# Designing a minibinder for the Aeromonas DksA-type zinc finger protein

Target sequence: MCELSEARLIEWRRRLESLWAEARAELVARMEATQVGEMGPELAQCDTEQLISIGQRLLPNQSAPLTARLLHVEAALCQMELGLYGLCADCEEPLSVAALDQDPALQRCPRCESRYRKGNHAHEL

Starting binder: SQFRYIYEVLKRIVEEGGFSTSEARKAVRQAKAFIRYNRGYASDSEDERLIREIESLIEEIERALQ

Predicted complex (target, then binder):
């Protein structure tokens, strides 16, 4: 009945937490590579807003994909904490299990995503 | 949209009380995380207004948390 959904939520959360850690670590590593001094202890204390601000200053075109990934994963983890995960952020219809298995950070159904992609594309790489 | 859900959570914290400092900080972190990614998808005036109200409530809660 719901056991597939419950088991999937546990696995999706584990994947999201891993993805979050990877995205944050890569962003921090890129920042450290552009500096001579040690930034690790200071960066370890930064929240996401601070990391975005530092990244925009130090890595203006390199940080955008990494911060976008970090924000995307954080939004999905936030939905889990709120009990909203698996629902489209706009129309609130259930997202397909297959789509979430492919991208556990998915926020929107294809219809809502298509509407925004025509007008509000993420930064082009 | 889920912007309305986020707004209602924060409004409840401000207006009803009975939330711990930890719960209020968590709600603020969650609201910030949601809008940082999702504000670019706001497509109508209702979502834009909700985002502004969410940001106002965040500031109010943060001031109360000192």

Every structure and binding effect described here is computed; nothing has been measured.

## Step 1

Binder R36 forms a salt bridge with target E49, N38 hydrogen-bonds to target Q107 and R108, and Y41 rests against target R108 and Y116. What follows from R to N at position 36, N to Q at position 38 and Y to I at position 41?

Computed binding goes down sharply, and the starting design remains the baseline. No reliable binding arrangement emerges. Losing both a charge pair and an aromatic surface is a plausible cause.

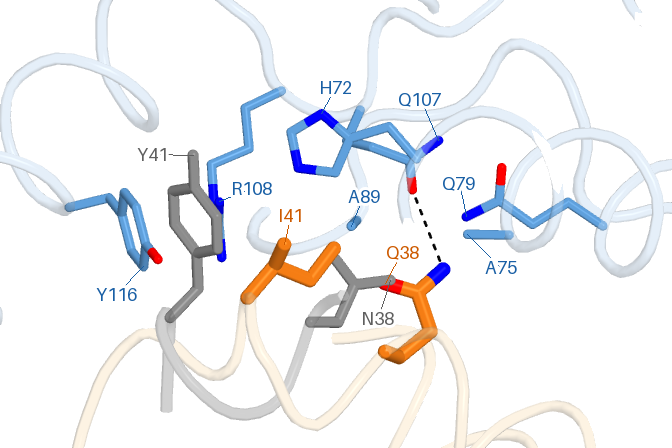
Y to I at position 41 and N to Q at position 38 (old side chains gray, new orange), near target Q107, R108 and Y116 (blue). Each close-up shows one of several predicted models, with close polar atoms joined by dashes; the text follows the consensus of the predictions, so the two can differ.

## Step 2

Binder I6 grazes target L82, A33 meets target E74, and Y41 lies against target R108 and Y116. How do I to K at position 6, A to L at position 33 and Y to E at position 41 fare?

They are predicted to destabilize the complex greatly and are dropped. The binder's placement becomes uncertain. Leucine may crowd a close approach, while glutamate cannot reproduce tyrosine's flat ring.

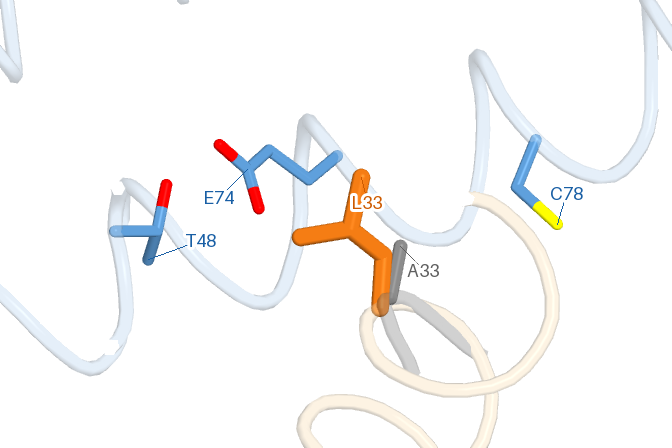
A to L at position 33, overlaid on the baseline pose beside target T48, E74 and C78.

## Step 3

Binder Y37 sits among target L71, H72, A75 and Q107, hydrogen-bonding to H72; binder loop residue S43 has no lasting contact. What happens with Y to D at position 37 and S to T at position 43?

The pair is predicted to diminish binding severely, so the baseline stands. There is no dependable pose to inspect, but short, charged aspartate probably covers this partly nonpolar patch poorly.

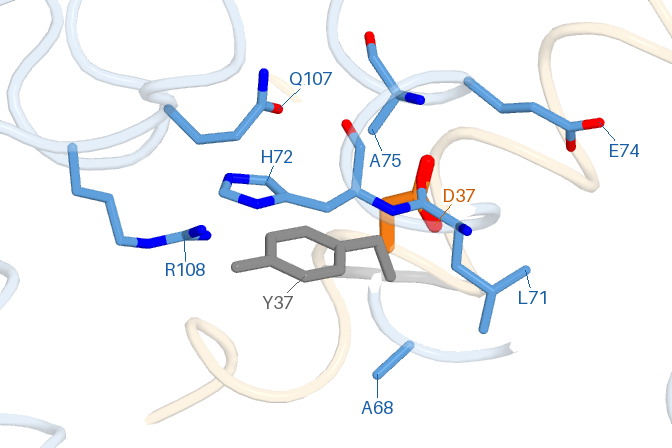
Y to D at position 37, overlaid on the baseline pose near target L71, H72 and A75.

## Step 4

On the binder's first helix, Y5 touches target L82 and L84; on its second, R29 pairs with target E81. What do Y to H at position 5 and R to Q at position 29 do?

Computed binding goes up, and this becomes the baseline. H5 keeps target L84, while Q29 has no steady partner. Binder K26 takes over the salt bridge to target E81, although binder Q30 loses its hydrogen bond there. Binder Q2 gains one to the backbone of target L84. These rearrangements may outweigh the lost contacts.

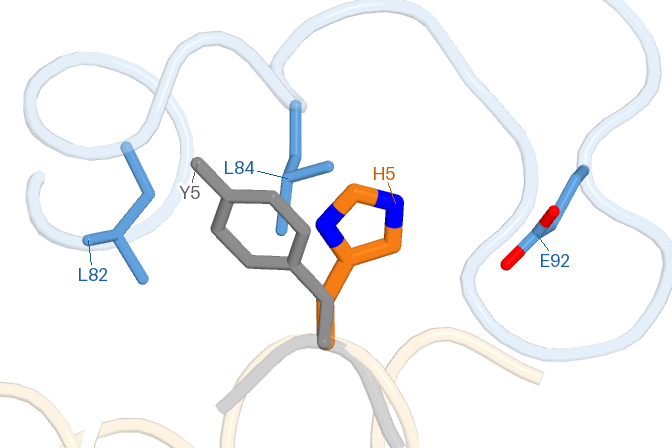
Y to H at position 5, with target L82, L84 and E92.

## Step 5

Binder Q2 hydrogen-bonds to target Q79 and the backbone of L84, L87 and A89. Y37 covers the patch around target H72, and binder A42 has no steady contact. What comes of Q to V at position 2, Y to N at position 37 and A to W at position 42?

Computed binding falls steeply, and all are discarded. No convincing pose remains, perhaps because valine cannot supply glutamine's side-chain hydrogen bonds and asparagine has little reach.

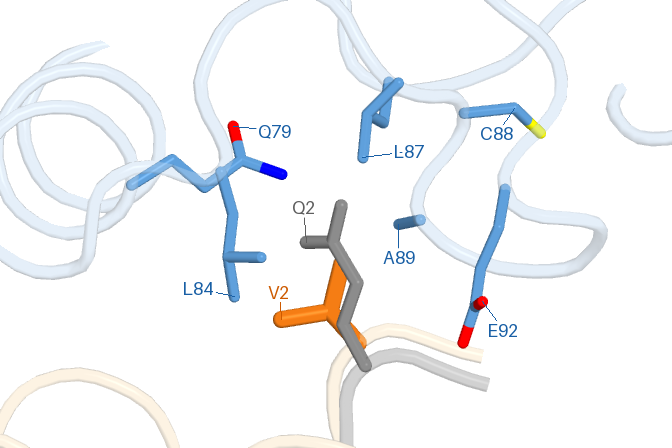
Q to V at position 2, with target Q79, L84, L87 and A89.

## Step 6

Binder S22 lacks a regular partner, Q30 touches target C78, and Y37 hydrogen-bonds to target H72. How does the complex respond to S to A at position 22, Q to L at position 30 and Y to H at position 37?

The replacements are predicted to destabilize it and are not kept. L30 spreads over target L77, C78 and E81, but H37 loses target L71 and the H72 hydrogen bond. The cost may lie at position 37, though nothing isolates it.

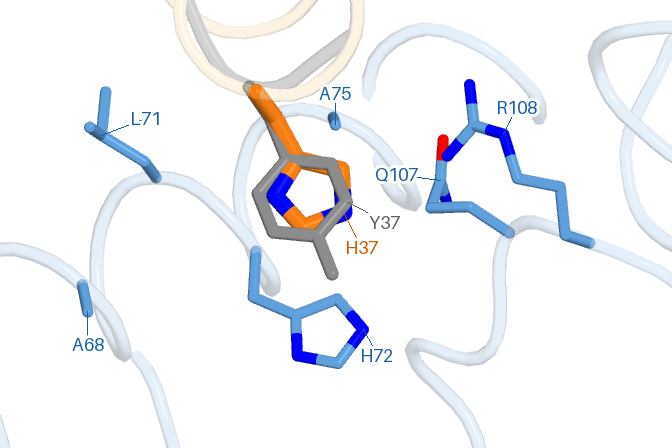
Y to H at position 37, with target L71, H72, A75 and Q107.

## Step 7

Binder A33 abuts target E74, while R36 lies along target L71 and forms a salt bridge with E49. What is the effect of A to W at position 33 and R to A at position 36?

Computed binding goes down, leaving the baseline unchanged. W33 reaches target T48 as well as E74, and A36 retains only target L71. The added bulk apparently fails to repay the missing salt bridge.

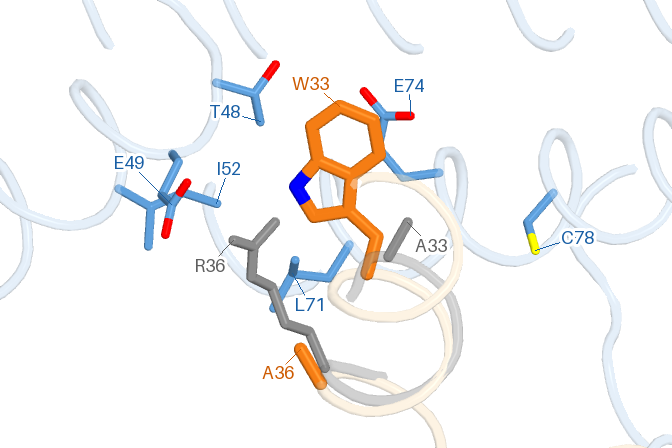
A to W at position 33 and R to A at position 36, with target T48, E49, L71 and E74.

## Step 8

Along the binder's second helix, A33 meets target E74, Y37 the target's H72 patch, and Y41 target R108 and Y116. What results from A to K at position 33, Y to Q at position 37 and Y to H at position 41?

This set is predicted to diminish binding greatly and is rejected. The binder finds no well-defined position. Lengthening one side chain while shrinking both tyrosines may spoil the fit of this helical face.

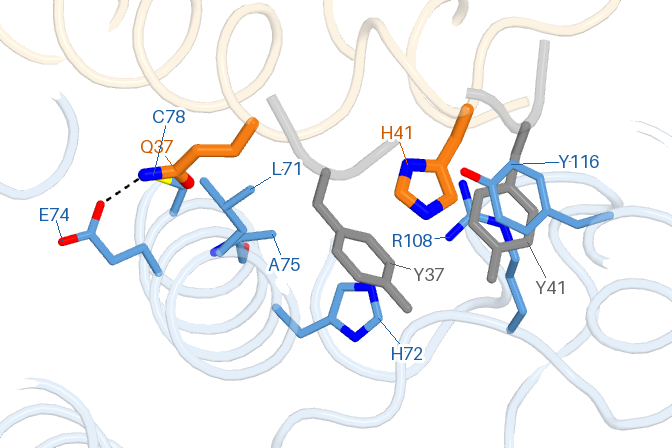
Y to Q at position 37 and Y to H at position 41, with target H72, R108 and Y116.

## Step 9

Binder Q2 bonds to the target loop around L87, Q30 touches target C78, and F34 leans on target Q79 and A89. Where do Q to R at position 2, Q to K at position 30 and F to N at position 34 lead?

Computed binding drops far below the baseline, which stays. No trustworthy pose results. Arginine may not fit glutamine's hydrogen-bond geometry, and asparagine gives up phenylalanine's nonpolar surface.

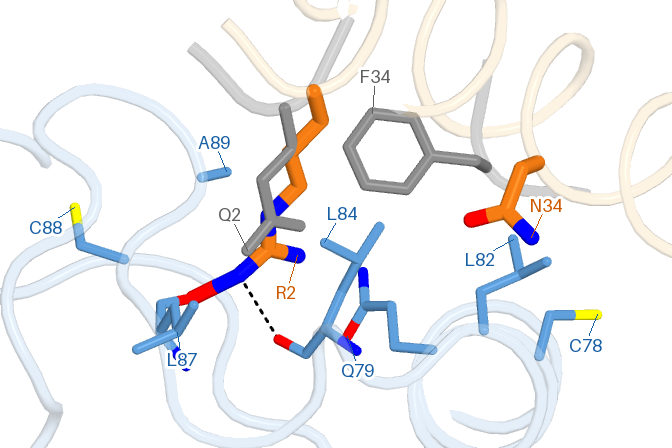
Q to R at position 2 and F to N at position 34, with target Q79, L84 and A89.

## Step 10

Binder K32 pairs with target E49, Q2 bonds to target Q79 and the adjoining loop, and Y37 to target H72. What about Q to R at position 2, K to R at position 32 and Y to L at position 37?

A large destabilization is predicted, and none is retained. The binding arrangement is unresolved. Position 32 keeps its charge, so disrupted hydrogen bonds at positions 2 and 37 seem likelier causes.

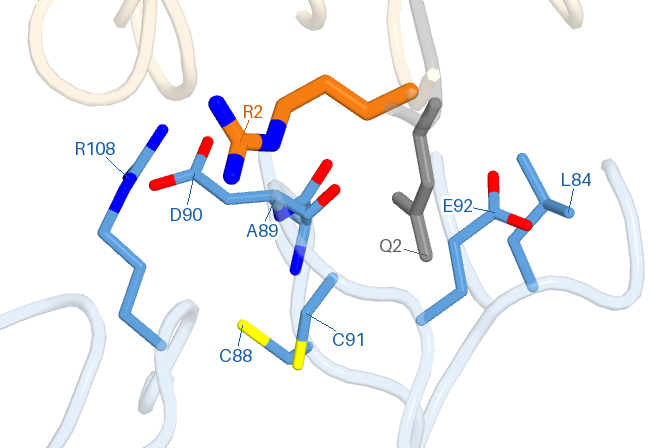
Q to R at position 2, overlaid on the baseline pose near target L84, A89 and E92.

## Step 11

Binder R36 contacts target E49 and L71, N38 bonds to target Q107 and R108, and Y41 covers target R108 and Y116. How do R to K at position 36, N to R at position 38 and Y to G at position 41 perform?

Computed binding goes down heavily, so the baseline holds. K36 preserves the salt bridge, but R38 trades its hydrogen bonds for contact with target A89, and G41 hardly reaches target Y116. Binder A33 also loses target E74. The charge pair alone seems unable to anchor this end of the helix.

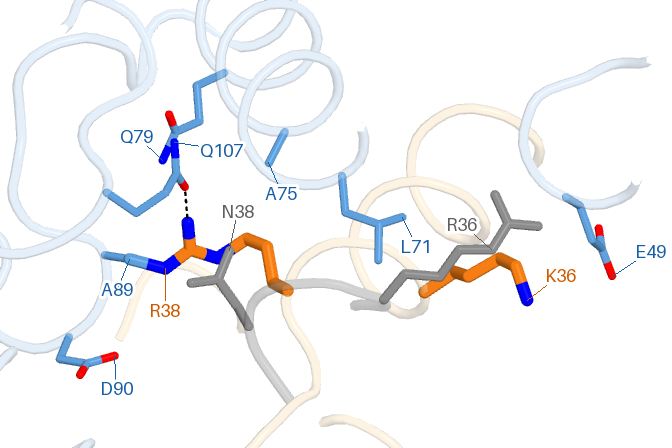
N to R at position 38 and R to K at position 36, with target E49, A89 and Q107.

## Step 12

Binder S1 touches target D90, A33 sits against target E74, and binder A42 has no consistent partner. What changes with S to Q at position 1, A to S at position 33 and A to E at position 42?

They are predicted to diminish binding and are set aside. Q1 still touches target D90, while S33 adds target L71 and a hydrogen bond to E74. Elsewhere packing grows, but hydrogen bonds disappear between binder Q2 and target L84, and between binder G40 and target Y116. These mixed changes offer no clear explanation.

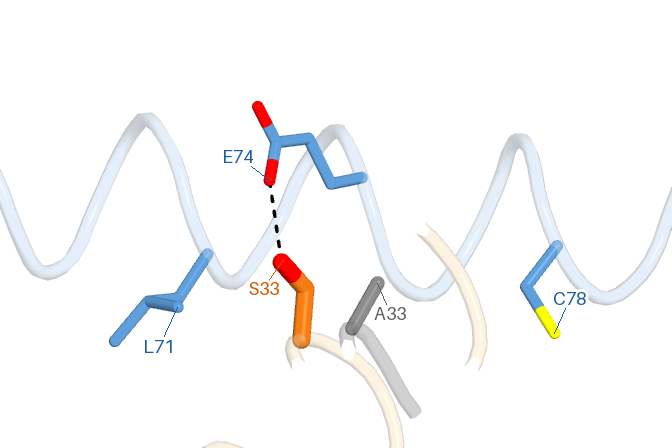
A to S at position 33, with target L71, E74 and C78.

## Step 13

Binder V9 and S43 make no lasting contacts, whereas Y37 touches target L71, H72, A75 and Q107. What follows from V to A at position 9, Y to E at position 37 and S to T at position 43?

The combination is predicted to boost binding and becomes the baseline. A9 meets target L82, E37 lies against target H72 and A75, and binder T43 stays unengaged. Binder Q29 gains a hydrogen bond to target E74, while binder Q2 and K32 pack against target E92 and E49, respectively. Alanine may let the first helix settle closer, and glutamate may preserve enough of tyrosine's reach, but their contributions cannot be separated.

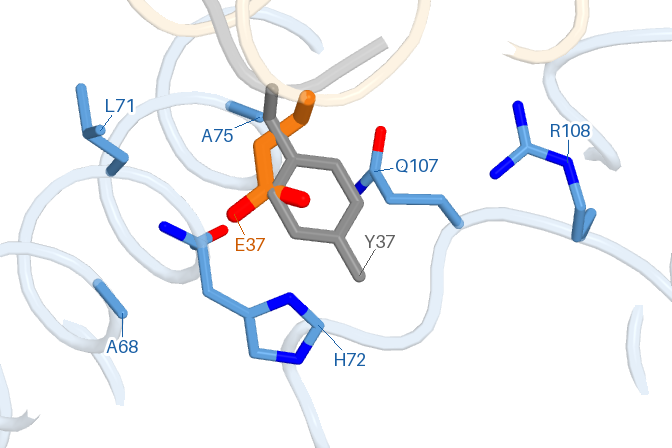
Y to E at position 37, with target H72, A75 and Q107.

## Step 14

Binder Q30 rests on target C78, and E37 on target H72 and A75. What do Q to M at position 30 and E to H at position 37 bring?

Computed binding goes down, and neither is kept. M30 adds target L77 and E81, and H37 adds target Q107. However, binder A9 loses target L82 and binder A33 loses target L71, suggesting that local gains disturb the wider fit.

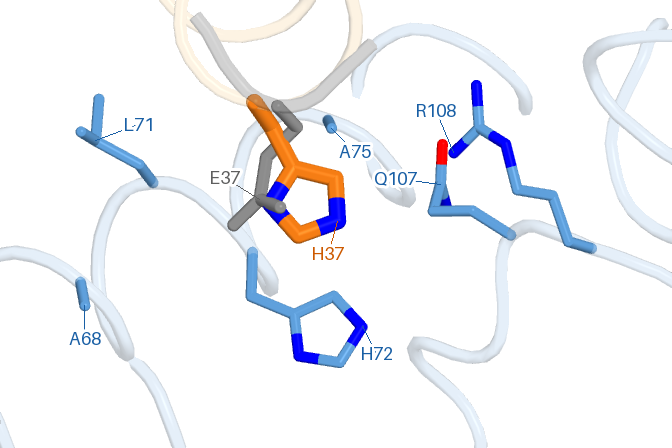
E to H at position 37, with target H72, A75 and Q107.

## Step 15

Binder Q29 hydrogen-bonds to target E74, Q30 touches target C78, and E37 meets target H72 and A75. How do Q to R at position 29, Q to L at position 30 and E to D at position 37 compare?

They are predicted to destabilize the complex strongly, so the baseline remains. R29 forms a salt bridge with target E74, L30 adds target L77 and E81, and D37 hydrogen-bonds to target H72. Yet binder A9, K32 and A33 lose packing against target L82, E49 and L71, respectively. Perhaps the shorter aspartate engages only by shifting the binder.

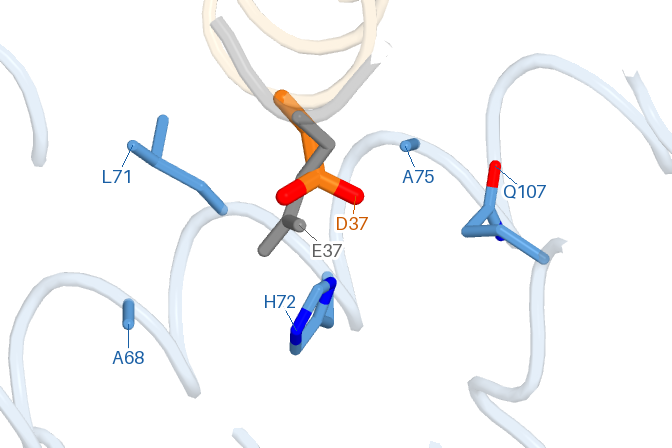
E to D at position 37, with target L71, H72 and A75.

## Step 16

Binder S1 shares a backbone hydrogen bond with target D90, Q29 bonds to target E74, and E37 contacts target H72 and A75. What happens after S to K at position 1, Q to R at position 29 and E to S at position 37?

Computed binding plunges, and the replacements are dropped. Binder K1 and R29 only brush the target, while S37 bonds to the backbone of target L71. Binder Q2 loses its bond to target L84, and A9 leaves target L82. Both helices appear less well seated.

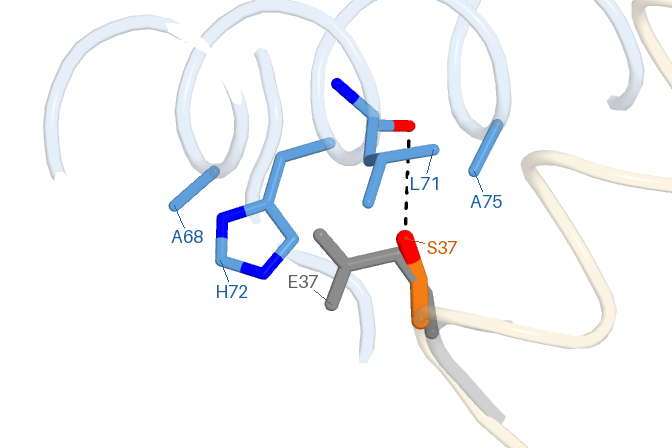
E to S at position 37, with target L71, H72 and A75.

## Step 17

Binder I6 touches target L82, Q30 target C78, and Y41 target R108, Y116 and E113, hydrogen-bonding to the last. What is expected from I to M at position 6, Q to D at position 30 and Y to E at position 41?

Binding is predicted to diminish drastically, and the baseline is retained. No reliable pose is found. Besides removing a ring, the changes may set new negative charges against target E74, E81 and E113.

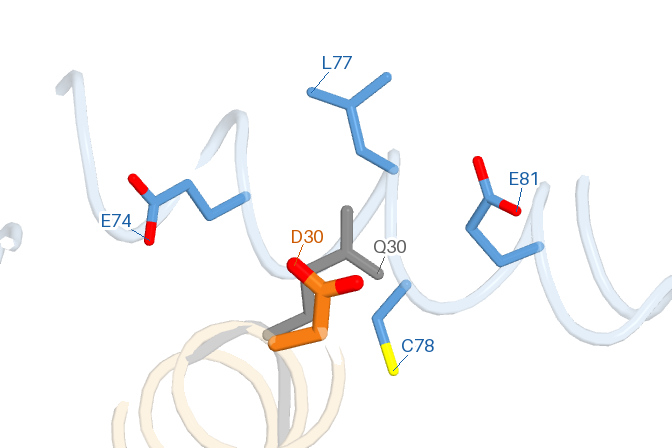
Q to D at position 30, overlaid on the baseline pose near target E74, L77, C78 and E81.

## Step 18

Binder Q30 meets target C78, F34 covers target A75, C78 and Q79, and Y41 lies against target R108, E113 and Y116. What comes of Q to H at position 30, F to S at position 34 and Y to E at position 41?

Computed binding goes far down, so none carries forward. The binder's position is again uncertain, probably because removing both aromatic rings strips away much of its packing surface.

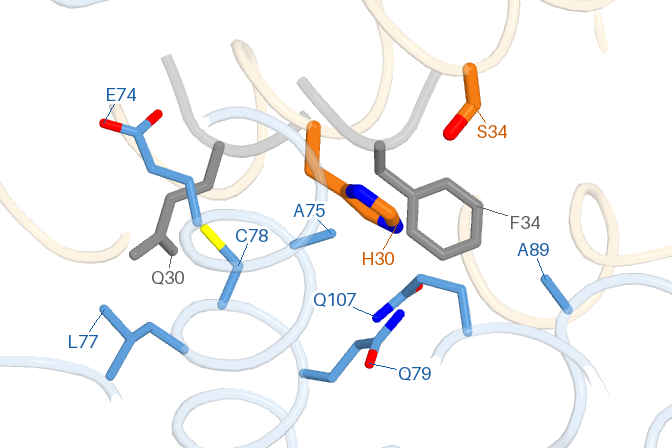
Q to H at position 30 and F to S at position 34, with target A75, C78 and Q79.

## Step 19

Binder Q30 touches target C78, while binder F3 and E48, on the first and third helices, lack steady contacts. How do F to W at position 3, Q to L at position 30 and E to K at position 48 fare?

They are predicted to stabilize the complex and are kept. L30 nestles against target E74, L77 and C78; binder W3 and K48 have no regular partners. Leucine plausibly suits this partly nonpolar patch, and its earlier setbacks may reflect accompanying replacements. K48 could also help through long-range attraction to an acidic surface, so the credit is uncertain.

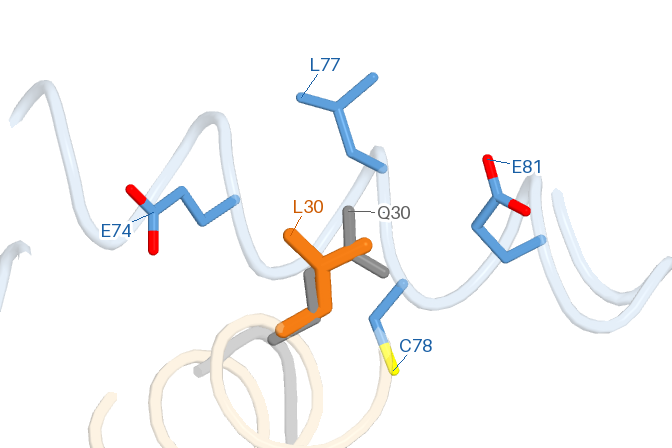
Q to L at position 30, with target E74, L77, C78 and E81.

## What this target wants from a binder

The best design comes from step 19, with computed binding far above that of the start: SQWRHIYEALKRIVEEGGFSTSEARKAVQLAKAFIRENRGYATDSEDKRLIREIESLIEEIERALQ

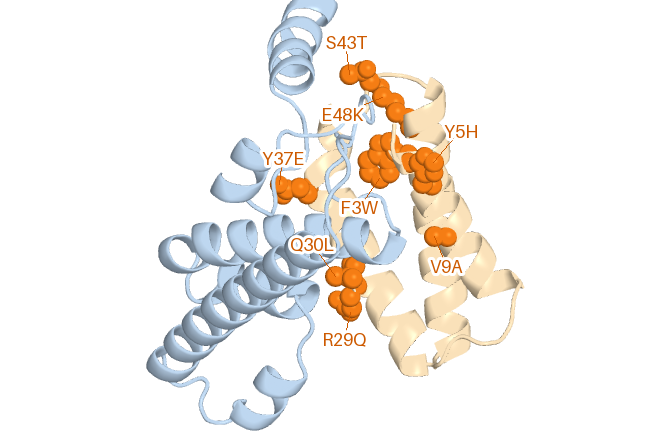
The final complex, with the target pale blue, the binder pale orange and side chains that differ from the start as orange spheres.

On the binder's first helix, the predictions favor glutamine at position 2, hydrogen-bonding to target Q79 and the backbone of the loop from L84 to A89. Binder H5 touches target L84 and bonds to E92, while binder I6 and the small A9 give target L82 nonpolar partners.

On the second helix, they favor a nonpolar center: leucine at 30, alanine at 33 and phenylalanine at 34, against the target helix from L71 to Q79. Around it, positive side chains at 26 and 36 pair with target E81 and E49, glutamate at 37 bonds to target H72, and asparagine at 38 bonds to target Q107 and R108. Tyrosine at 41 covers target R108, E113 and Y116.

The predictions disfavor every tested design that replaces binder Q2, A33, F34, R36, N38 or Y41, or puts anything but tyrosine or glutamate at 37, although these replacements always come in groups. They also weigh against gaining a local contact at the expense of packing along both helices.